Engineer: The binder covers a patch of hydrophobic loop residues bordered by arginines and short stretches of helix. The target is a gamma-glutamylcyclotransferase family protein from Cyanophyceae.

Target sequence: MNGQPVFVYGTLKRGMANHSWLREERYLADTALPGACLYDLGPFPMAVLAPLPTDPSLVHGELFTVRAATLEALDRLEGAPRLFERHWLPLRCGGRAWVYLGRPHQVRHSPRIASGRWQRPGRAEPKRANA

Starting minibinder: MSNLEKLKELQKELYEAEDDEEKFKETMKEILKLLRENPSLYIIIAYVLQKAAQSLDEKYSKFIQRVTDKIYEVEDKDDEAIKEIAEKLEEFVD

In silico complex, binder last:
């Protein structure tokens, strides 16, 4: 299998605002990232590793394989490593993937999403490409 | 207008200022003013600036990166530190 596994949980998910960055990449599965907490920043979510190893929290999302050029573009889109950091982590499905995570201080003013599932209010609609 | 709505409008103005240096500087000052007045929004503002930096001409992109670098230098402190860096950055734009 050519490509890099990437787990996305926010605006890159199918039906969300930035999914076009993955349009030509292969969707594999819905799965979850264990040991992480999800926060609502408003325009986008941010997942952060849980502080305790026993934390049962899950962040739910979608697994894709992406080409190397797409991974580089995702790093730029996510402002890695300064805005988000890219981590190689085990998923509930048993495989590992790249995941973009925030840091605790970045979410200190944001409410936690207890369900671990991010949905924008009113659900995002697919949009035509802008000029 | 809410702060997030103001930020969205300023983001659009950054893209529209492409070859107008005065417009770019004025827009950056407004964004930094919003940061100074609302330090708890710093990560959303950094996100907006990061997106803009990837789409703009290199000279504006480099200026934005210097701004975000300063914000990141103090991000793990407190809101007062973010307010102080925003004040300094507003003067730098002038």
């Amino acid at each position: 299998m050519n490509g890099q596994p990437v787990f996305v949980y926010g605006t890159l998910k199918r039906g969300m605002a930035n999914h076009s960055w993955l349009r030509e990449e292969r969707y594999l599965a819905d799965t979850a990232l264990p040991g992480a907490c999800l926060y609502d920043l408003g325009p986008f979510p941010m997942a952060v590793l849980a502080p305790l190893p026993t934390d049962p929290s899950l962040v739910h999302g979608e697994l894709f394989t992406v080409r190397a050029a797409t991974l580089e573009a995702l790093d730029r889109l996510e402002g890695a490593p300064r805005l988000f950091e890219r981590h190689w982590l085990p998923l509930r499905c048993g495989g590992r993937a790249w995941v973009y995570l925030g840091r605790p201080h970045q979410v200190r003013h944001s409410p936690r999403i207890a369900s671990g599932r991010w949905q924008r209010p009113g659900r995002a609609e697919p949009k035509r490409a802008n000029a | 207008m809410s702060n997030l709505e103001k930020l969205k409008e300023l983001q659009k103005e950054l893209y529209e200022a492409e070859d107008d240096e005065e417009k770019f500087k004025e827009t950056m000052k407004e964004i930094l003013k919003l940061l100074r007045e609302n330090p708890s929004l710093y990560i959303i503002i950094a996100y907006v600036l990061q997106k803009a930096a990837q789409s703009l001409d290199e000279k504006y992109s480099k200026f934005i990166q210097r701004v975000t670098d300063k914000i990141y230098e103090v991000e793990d402190k407190d809101d007062e530190a973010i307010k102080e860096i925003a004040e300094k950055l507003e003067e730098f734009v002038d």

What holds them together?

Analyst: Binder helix 3 lies across the target's Leu41, Pro43, Phe44, Leu77 and Leu83, while helices 4 and 5 reach its Arg82, Arg103 and Arg108. Every structure and outcome here is a computed prediction, with no assay behind it. Each mutant is compared with the template, the best design so far.

Engineer: Take E75R/D76L. Binder Glu75 forms a salt bridge with target Arg103, and binder Asp76 grazes target His105.

Analyst: It ranks far worse. Neither new side chain finds a steady contact. Trading two acids for an arginine and a leucine probably suits this positively charged rim poorly.

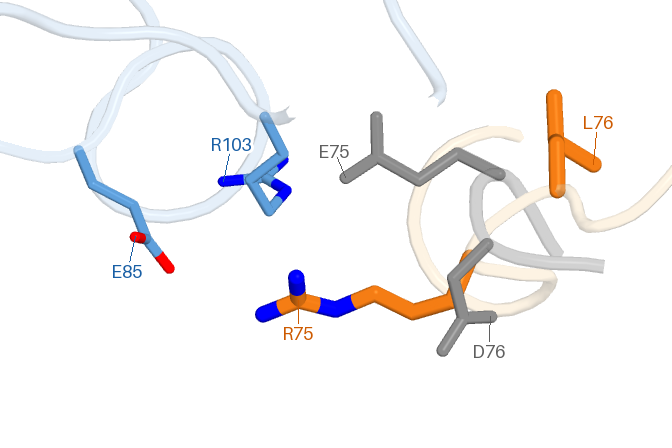
E75R/D76L near target Glu85 and Arg103, with the old binder laid onto the new pose, old side chains gray, new ones orange and target residues blue. Dashes in these pictures mark polar contacts in a single prediction; the text goes by what most predictions agree on, which may be fewer bonds.

Engineer: What about I44Y/D76Y? Binder Ile44 rests on target Leu41 and Pro43, and Asp76 again has only that light touch.

Analyst: This mutant also ranks far worse. Binder Tyr44 meets target Pro43 and Phe44 but leaves Leu41, while binder Tyr76 lies against target His105. The rings may be too bulky, though either could be responsible.

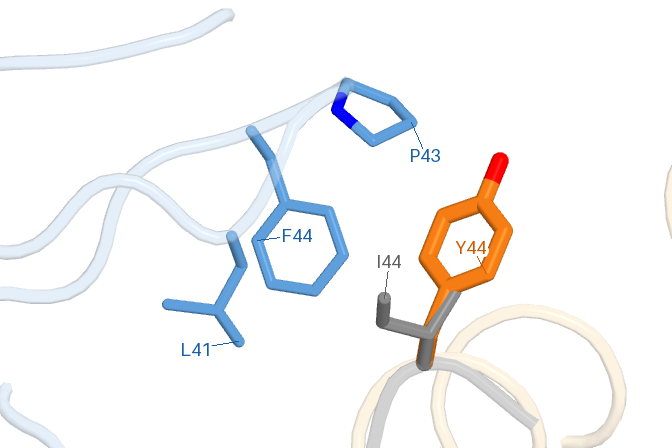
I44Y beside target Leu41, Pro43 and Phe44.

Engineer: In I43L/D69E, the binder's old isoleucine touches target Leu41, Leu83 and Gln106, and its aspartate brushes target Arg82.

Analyst: The pair ranks far below the template. The leucine keeps the same partners and the glutamate gains a salt bridge with Arg82, although binder Ser40 loses target His109. These contacts hardly explain so large a drop.

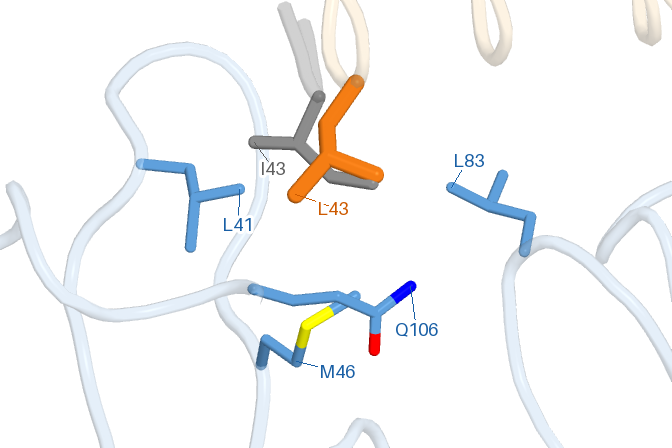
I43L among target Leu41, Met46, Leu83 and Gln106.

Engineer: I43V/Y47K changes that same isoleucine, plus binder Tyr47, which sits against target Phe44 and Leu83.

Analyst: It ranks better and becomes the template. The valine contacts target Leu41, Phe44, Met46 and Gln106. The lysine keeps the tyrosine's partners, adds target Phe84, hydrogen-bonds to the backbone of target Leu77 and forms a salt bridge with target Glu78. Lysine plausibly fits because its carbon chain covers hydrophobic surface while its charged tip finds polar partners, but the valine may share the credit.

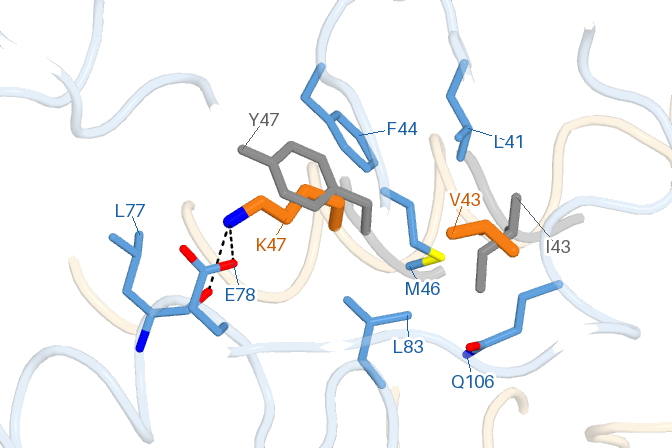
I43V/Y47K with target Leu41, Phe44, Met46, Leu77, Glu78, Leu83 and Gln106.

Engineer: How does V43P/K83E fare? It replaces the valine just introduced and binder Lys83, which has no steady target contact.

Analyst: It ranks far worse. The proline keeps only target Leu41 and Gln106, the glutamate finds no partner, and binder Lys47 loses target Phe84. Proline lacks a backbone NH and may also disturb helix 3.

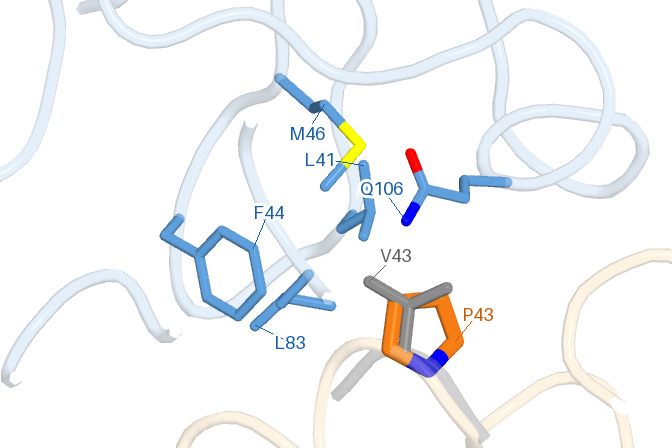
V43P facing target Leu41, Phe44, Met46, Leu83 and Gln106.

Engineer: And V43D/K77Y? The valine sits in that largely hydrophobic cluster, and the backbone of binder Lys77 hydrogen-bonds to target His105.

Analyst: The ranking is far worse, and the complex has no reliable predicted arrangement. Burying an aspartate among hydrophobic residues is likely costly, though the tyrosine may contribute.

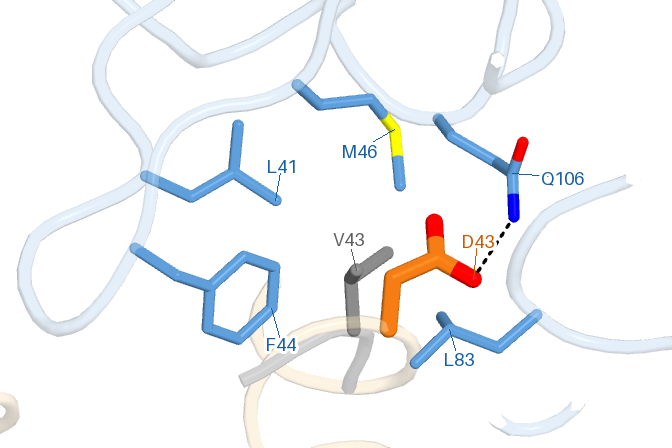
V43D with target Leu41, Phe44, Met46, Leu83 and Gln106.

Engineer: Consider Y72E/D79E. Binder Tyr72 leans on target Arg82 and Leu83, and binder Asp79 pairs with target Arg108.

Analyst: That mutant ranks far worse. Binder Glu72 keeps only Arg82, and binder Glu79 merely skims target Arg108 and His109. The salt bridge to target Arg103 and a hydrogen bond to the backbone of target Arg76 also disappear. Losing both hydrophobic cover and charge pairing probably explains the drop.

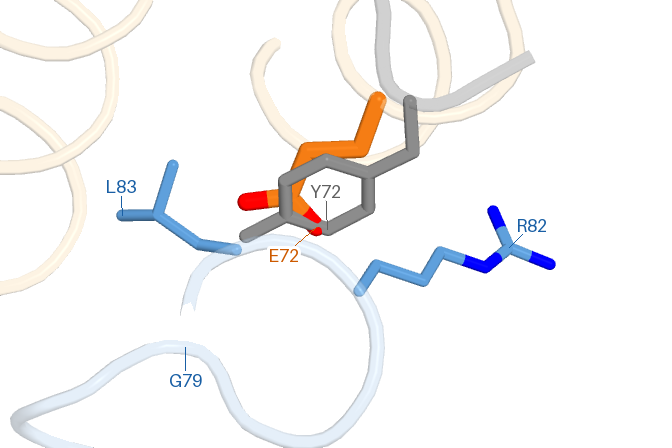
Y72E near target Gly79, Arg82 and Leu83.

Engineer: What if Y72N alone replaces that ring against target Arg82 and Leu83?

Analyst: It ranks worse. The asparagine reaches only Arg82, and binder Asp69 and Glu75 lose their salt bridges to target Arg82 and Arg103. This single change suggests that the ring both covers Leu83 and helps position helix 4.

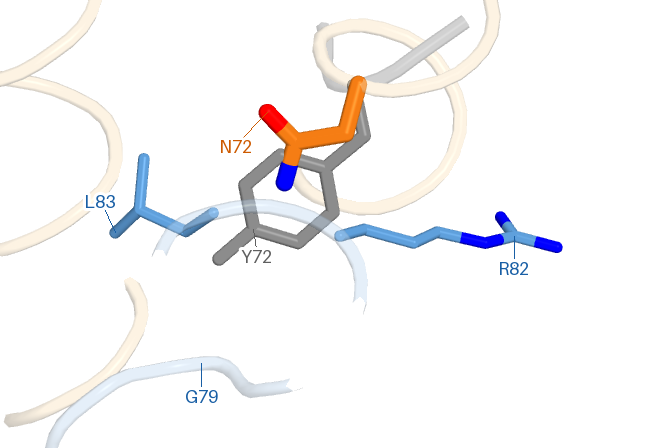
Y72N alongside target Gly79, Arg82 and Leu83.

Engineer: For I44L/Q54L, binder Ile44 now touches target Leu41, Pro43 and Phe44, and binder Gln54 touches target Trp21 and Arg76.

Analyst: Together they rank worse. Binder Leu54 adds target Leu77, but binder Leu44 loses target Leu41, and the salt bridge to target Arg82 goes. Tyrosine at 44 also misses Leu41, so branching close to the backbone may matter there.

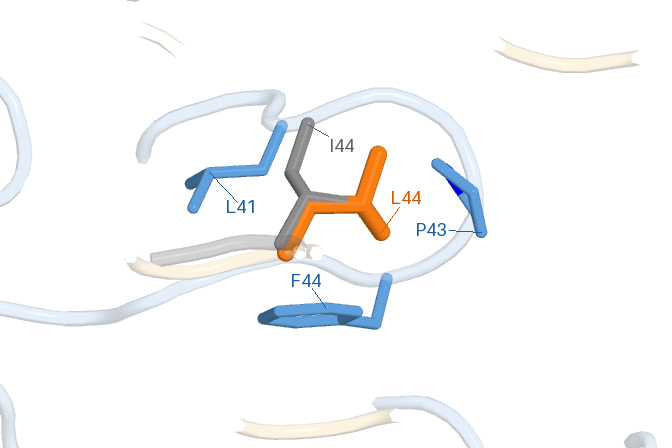
I44L against target Leu41, Pro43 and Phe44.

Engineer: V43D/A46R takes the valine from its hydrophobic cluster and replaces binder Ala46, which just reaches target Leu83.

Analyst: It ranks far worse, with no dependable placement for the binder. Both mutants carrying aspartate at 43 behave this way, which points to that charge, although the arginine could also crowd the interface.

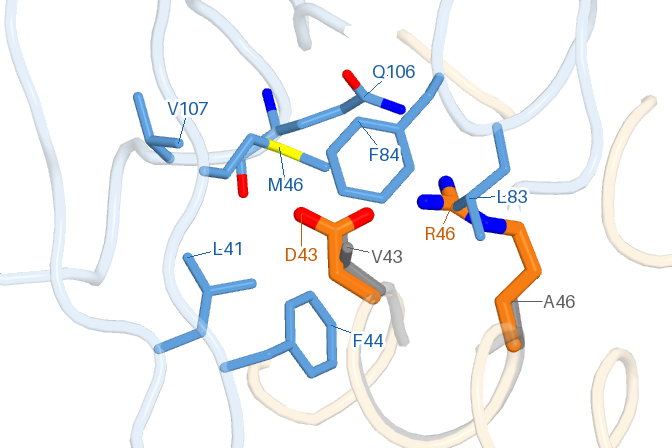
V43D/A46R laid onto the earlier design's pose, with target Leu41, Phe44, Met46, Leu83, Phe84, Gln106 and Val107.

Engineer: What does K51N do? Binder Lys51 hydrogen-bonds to target Asn18 and rests on target Leu77.

Analyst: This one ranks better, so it is the new template. The asparagine keeps Leu77 without the hydrogen bond, and binder Asp69 loses its salt bridge. The contacts don't account for the gain, though shedding a positive charge near an arginine-rich surface might help.

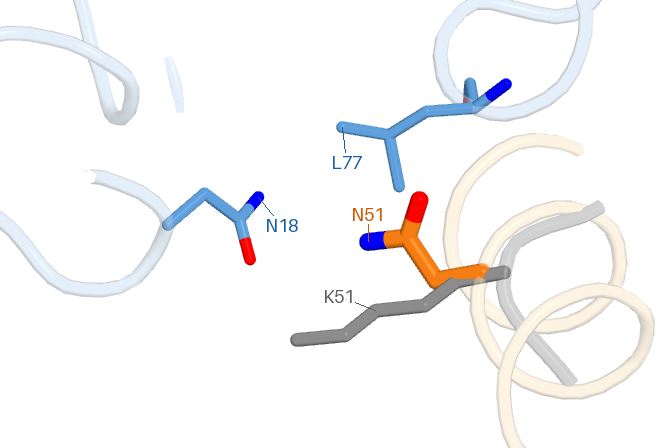
K51N beside target Asn18 and Leu77.

Engineer: And E75L? In this template, binder Glu75 only brushes target Arg82.

Analyst: The ranking is about the same, and the template stays. The leucine settles against target Leu83. An acid at 75 therefore seems dispensable in this setting.

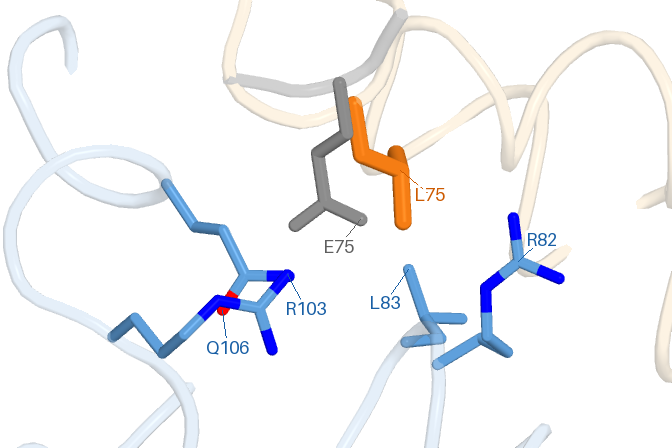
E75L among target Arg82, Leu83, Arg103 and Gln106.

Engineer: Take Q50N/K77G. Binder Gln50 hydrogen-bonds to the backbone of target Arg76 and touches target Gly79, while binder Lys77 grazes target His105.

Analyst: It ranks worse. The asparagine bonds to the backbones of target Arg76 and Leu77, the glycine still grazes His105, and binder Asp76 gains a salt bridge with target Arg103. Those contacts don't explain the loss. Glycine might loosen helix 4, but that is uncertain.

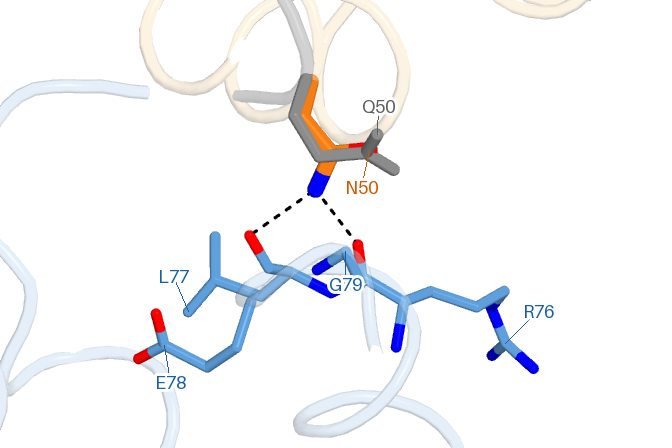
Q50N with target Arg76, Leu77, Glu78 and Gly79.

Engineer: What about Q50N/Q54N? Gln50 starts with those same contacts, and binder Gln54 lies on target Trp21 and Arg76.

Analyst: The mutant ranks better and takes over as template. Binder Asn50 again bonds to both backbones, and binder Asn54 leaves Trp21 but hydrogen-bonds to the backbone of Arg76. Elsewhere the binder gains contacts with target His105, Gln106 and His109, while losing Phe84. Short amides appear to suit the exposed backbone at this target helix's end, but Q50N is evidently no guarantee of a gain.

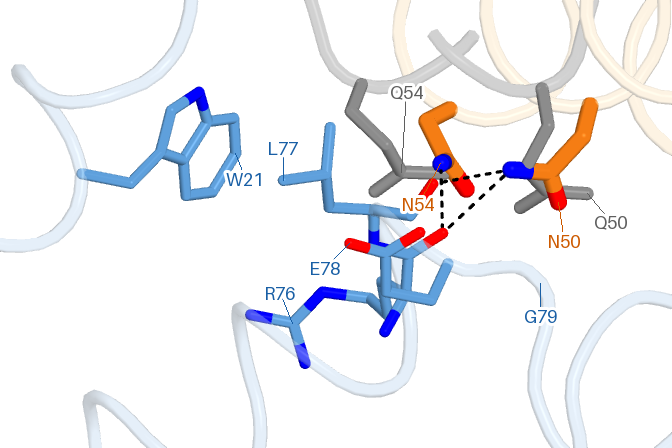
Q50N/Q54N near target Trp21, Arg76, Leu77, Glu78 and Gly79.

Engineer: In I44V/K77G, binder Ile44 contacts target Leu41 and Pro43, and binder Lys77 now has no steady partner.

Analyst: It ranks about level, so neither change is kept. The valine holds both contacts and adds target Phe44, consistent with a preference for branching near the backbone. The glycine's backbone bonds to target His105, so glycine at 77 isn't necessarily harmful.

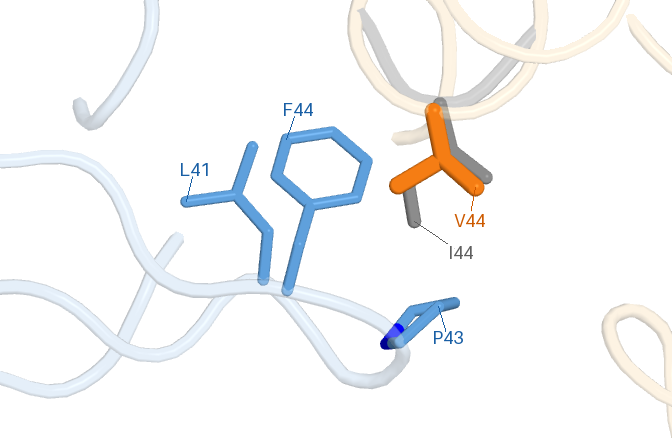
I44V facing target Leu41, Pro43 and Phe44.

Engineer: How about K8E/S55E? Neither binder Lys8 nor Ser55 has a lasting target contact.

Analyst: The ranking is essentially unchanged, and the template stands. Binder Glu8 forms a salt bridge with target Arg123, and binder Glu55 hydrogen-bonds with target Arg128. Both arginines lie near the end of the target chain, which may be too mobile to reward these contacts.

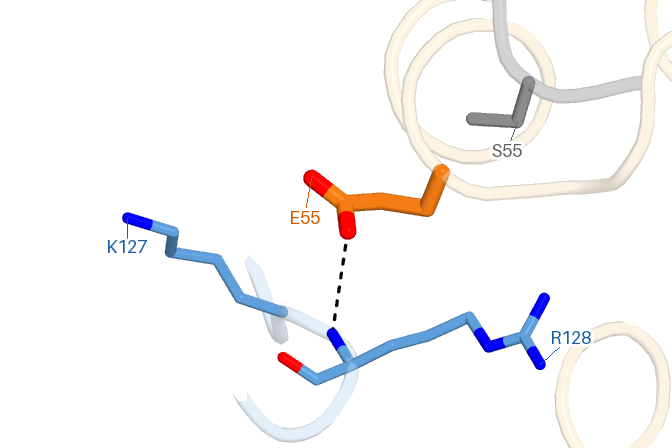
S55E beside target Lys127 and Arg128.

Engineer: Which design is best overall?

Analyst: The one carrying I43V/Y47K/Q50N/K51N/Q54N, all in helix 3. It ranks far better than the start, and its interface is predicted with confidence.

Final sequence: MSNLEKLKELQKELYEAEDDEEKFKETMKEILKLLRENPSLYVIIAKVLNNAANSLDEKYSKFIQRVTDKIYEVEDKDDEAIKEIAEKLEEFVD

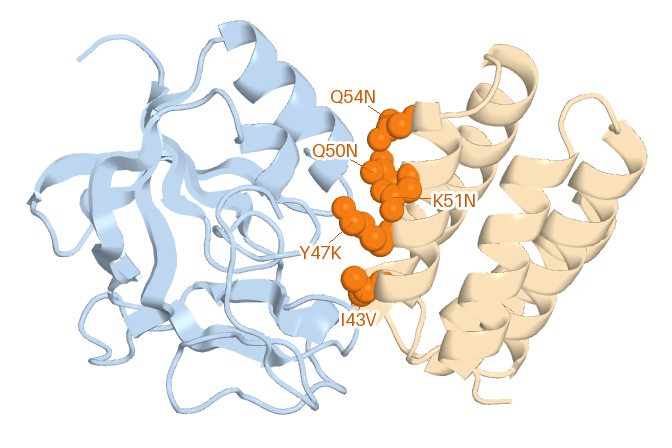
The whole final complex, with the target pale blue, the binder pale orange and side chains that differ from the start as orange spheres.

Engineer: So what does this target want from a binder?

Analyst: The predictions favor compact, branched hydrophobic side chains at binder positions 43 and 44, over target Leu41, Pro43 and Phe44. They favor a lysine at binder 47, spanning target Phe44 and Leu83 to reach Glu78. Asparagines suit binder 50, 51 and 54, with 50 and 54 bonding to the backbone around target Arg76. Binder Tyr72 should cover target Arg82 and Leu83. Acids at binder 69, 75 and 79 pair with target Arg82, Arg103 and Arg108, though 75 also tolerates leucine.

They disfavor smaller polar replacements for binder Tyr72. On the evidence of paired changes, they also disfavor aspartate, proline or leucine at binder 43, tyrosine or leucine at 44, and arginine at 75. Extra contacts with the target's tail bring no predicted benefit.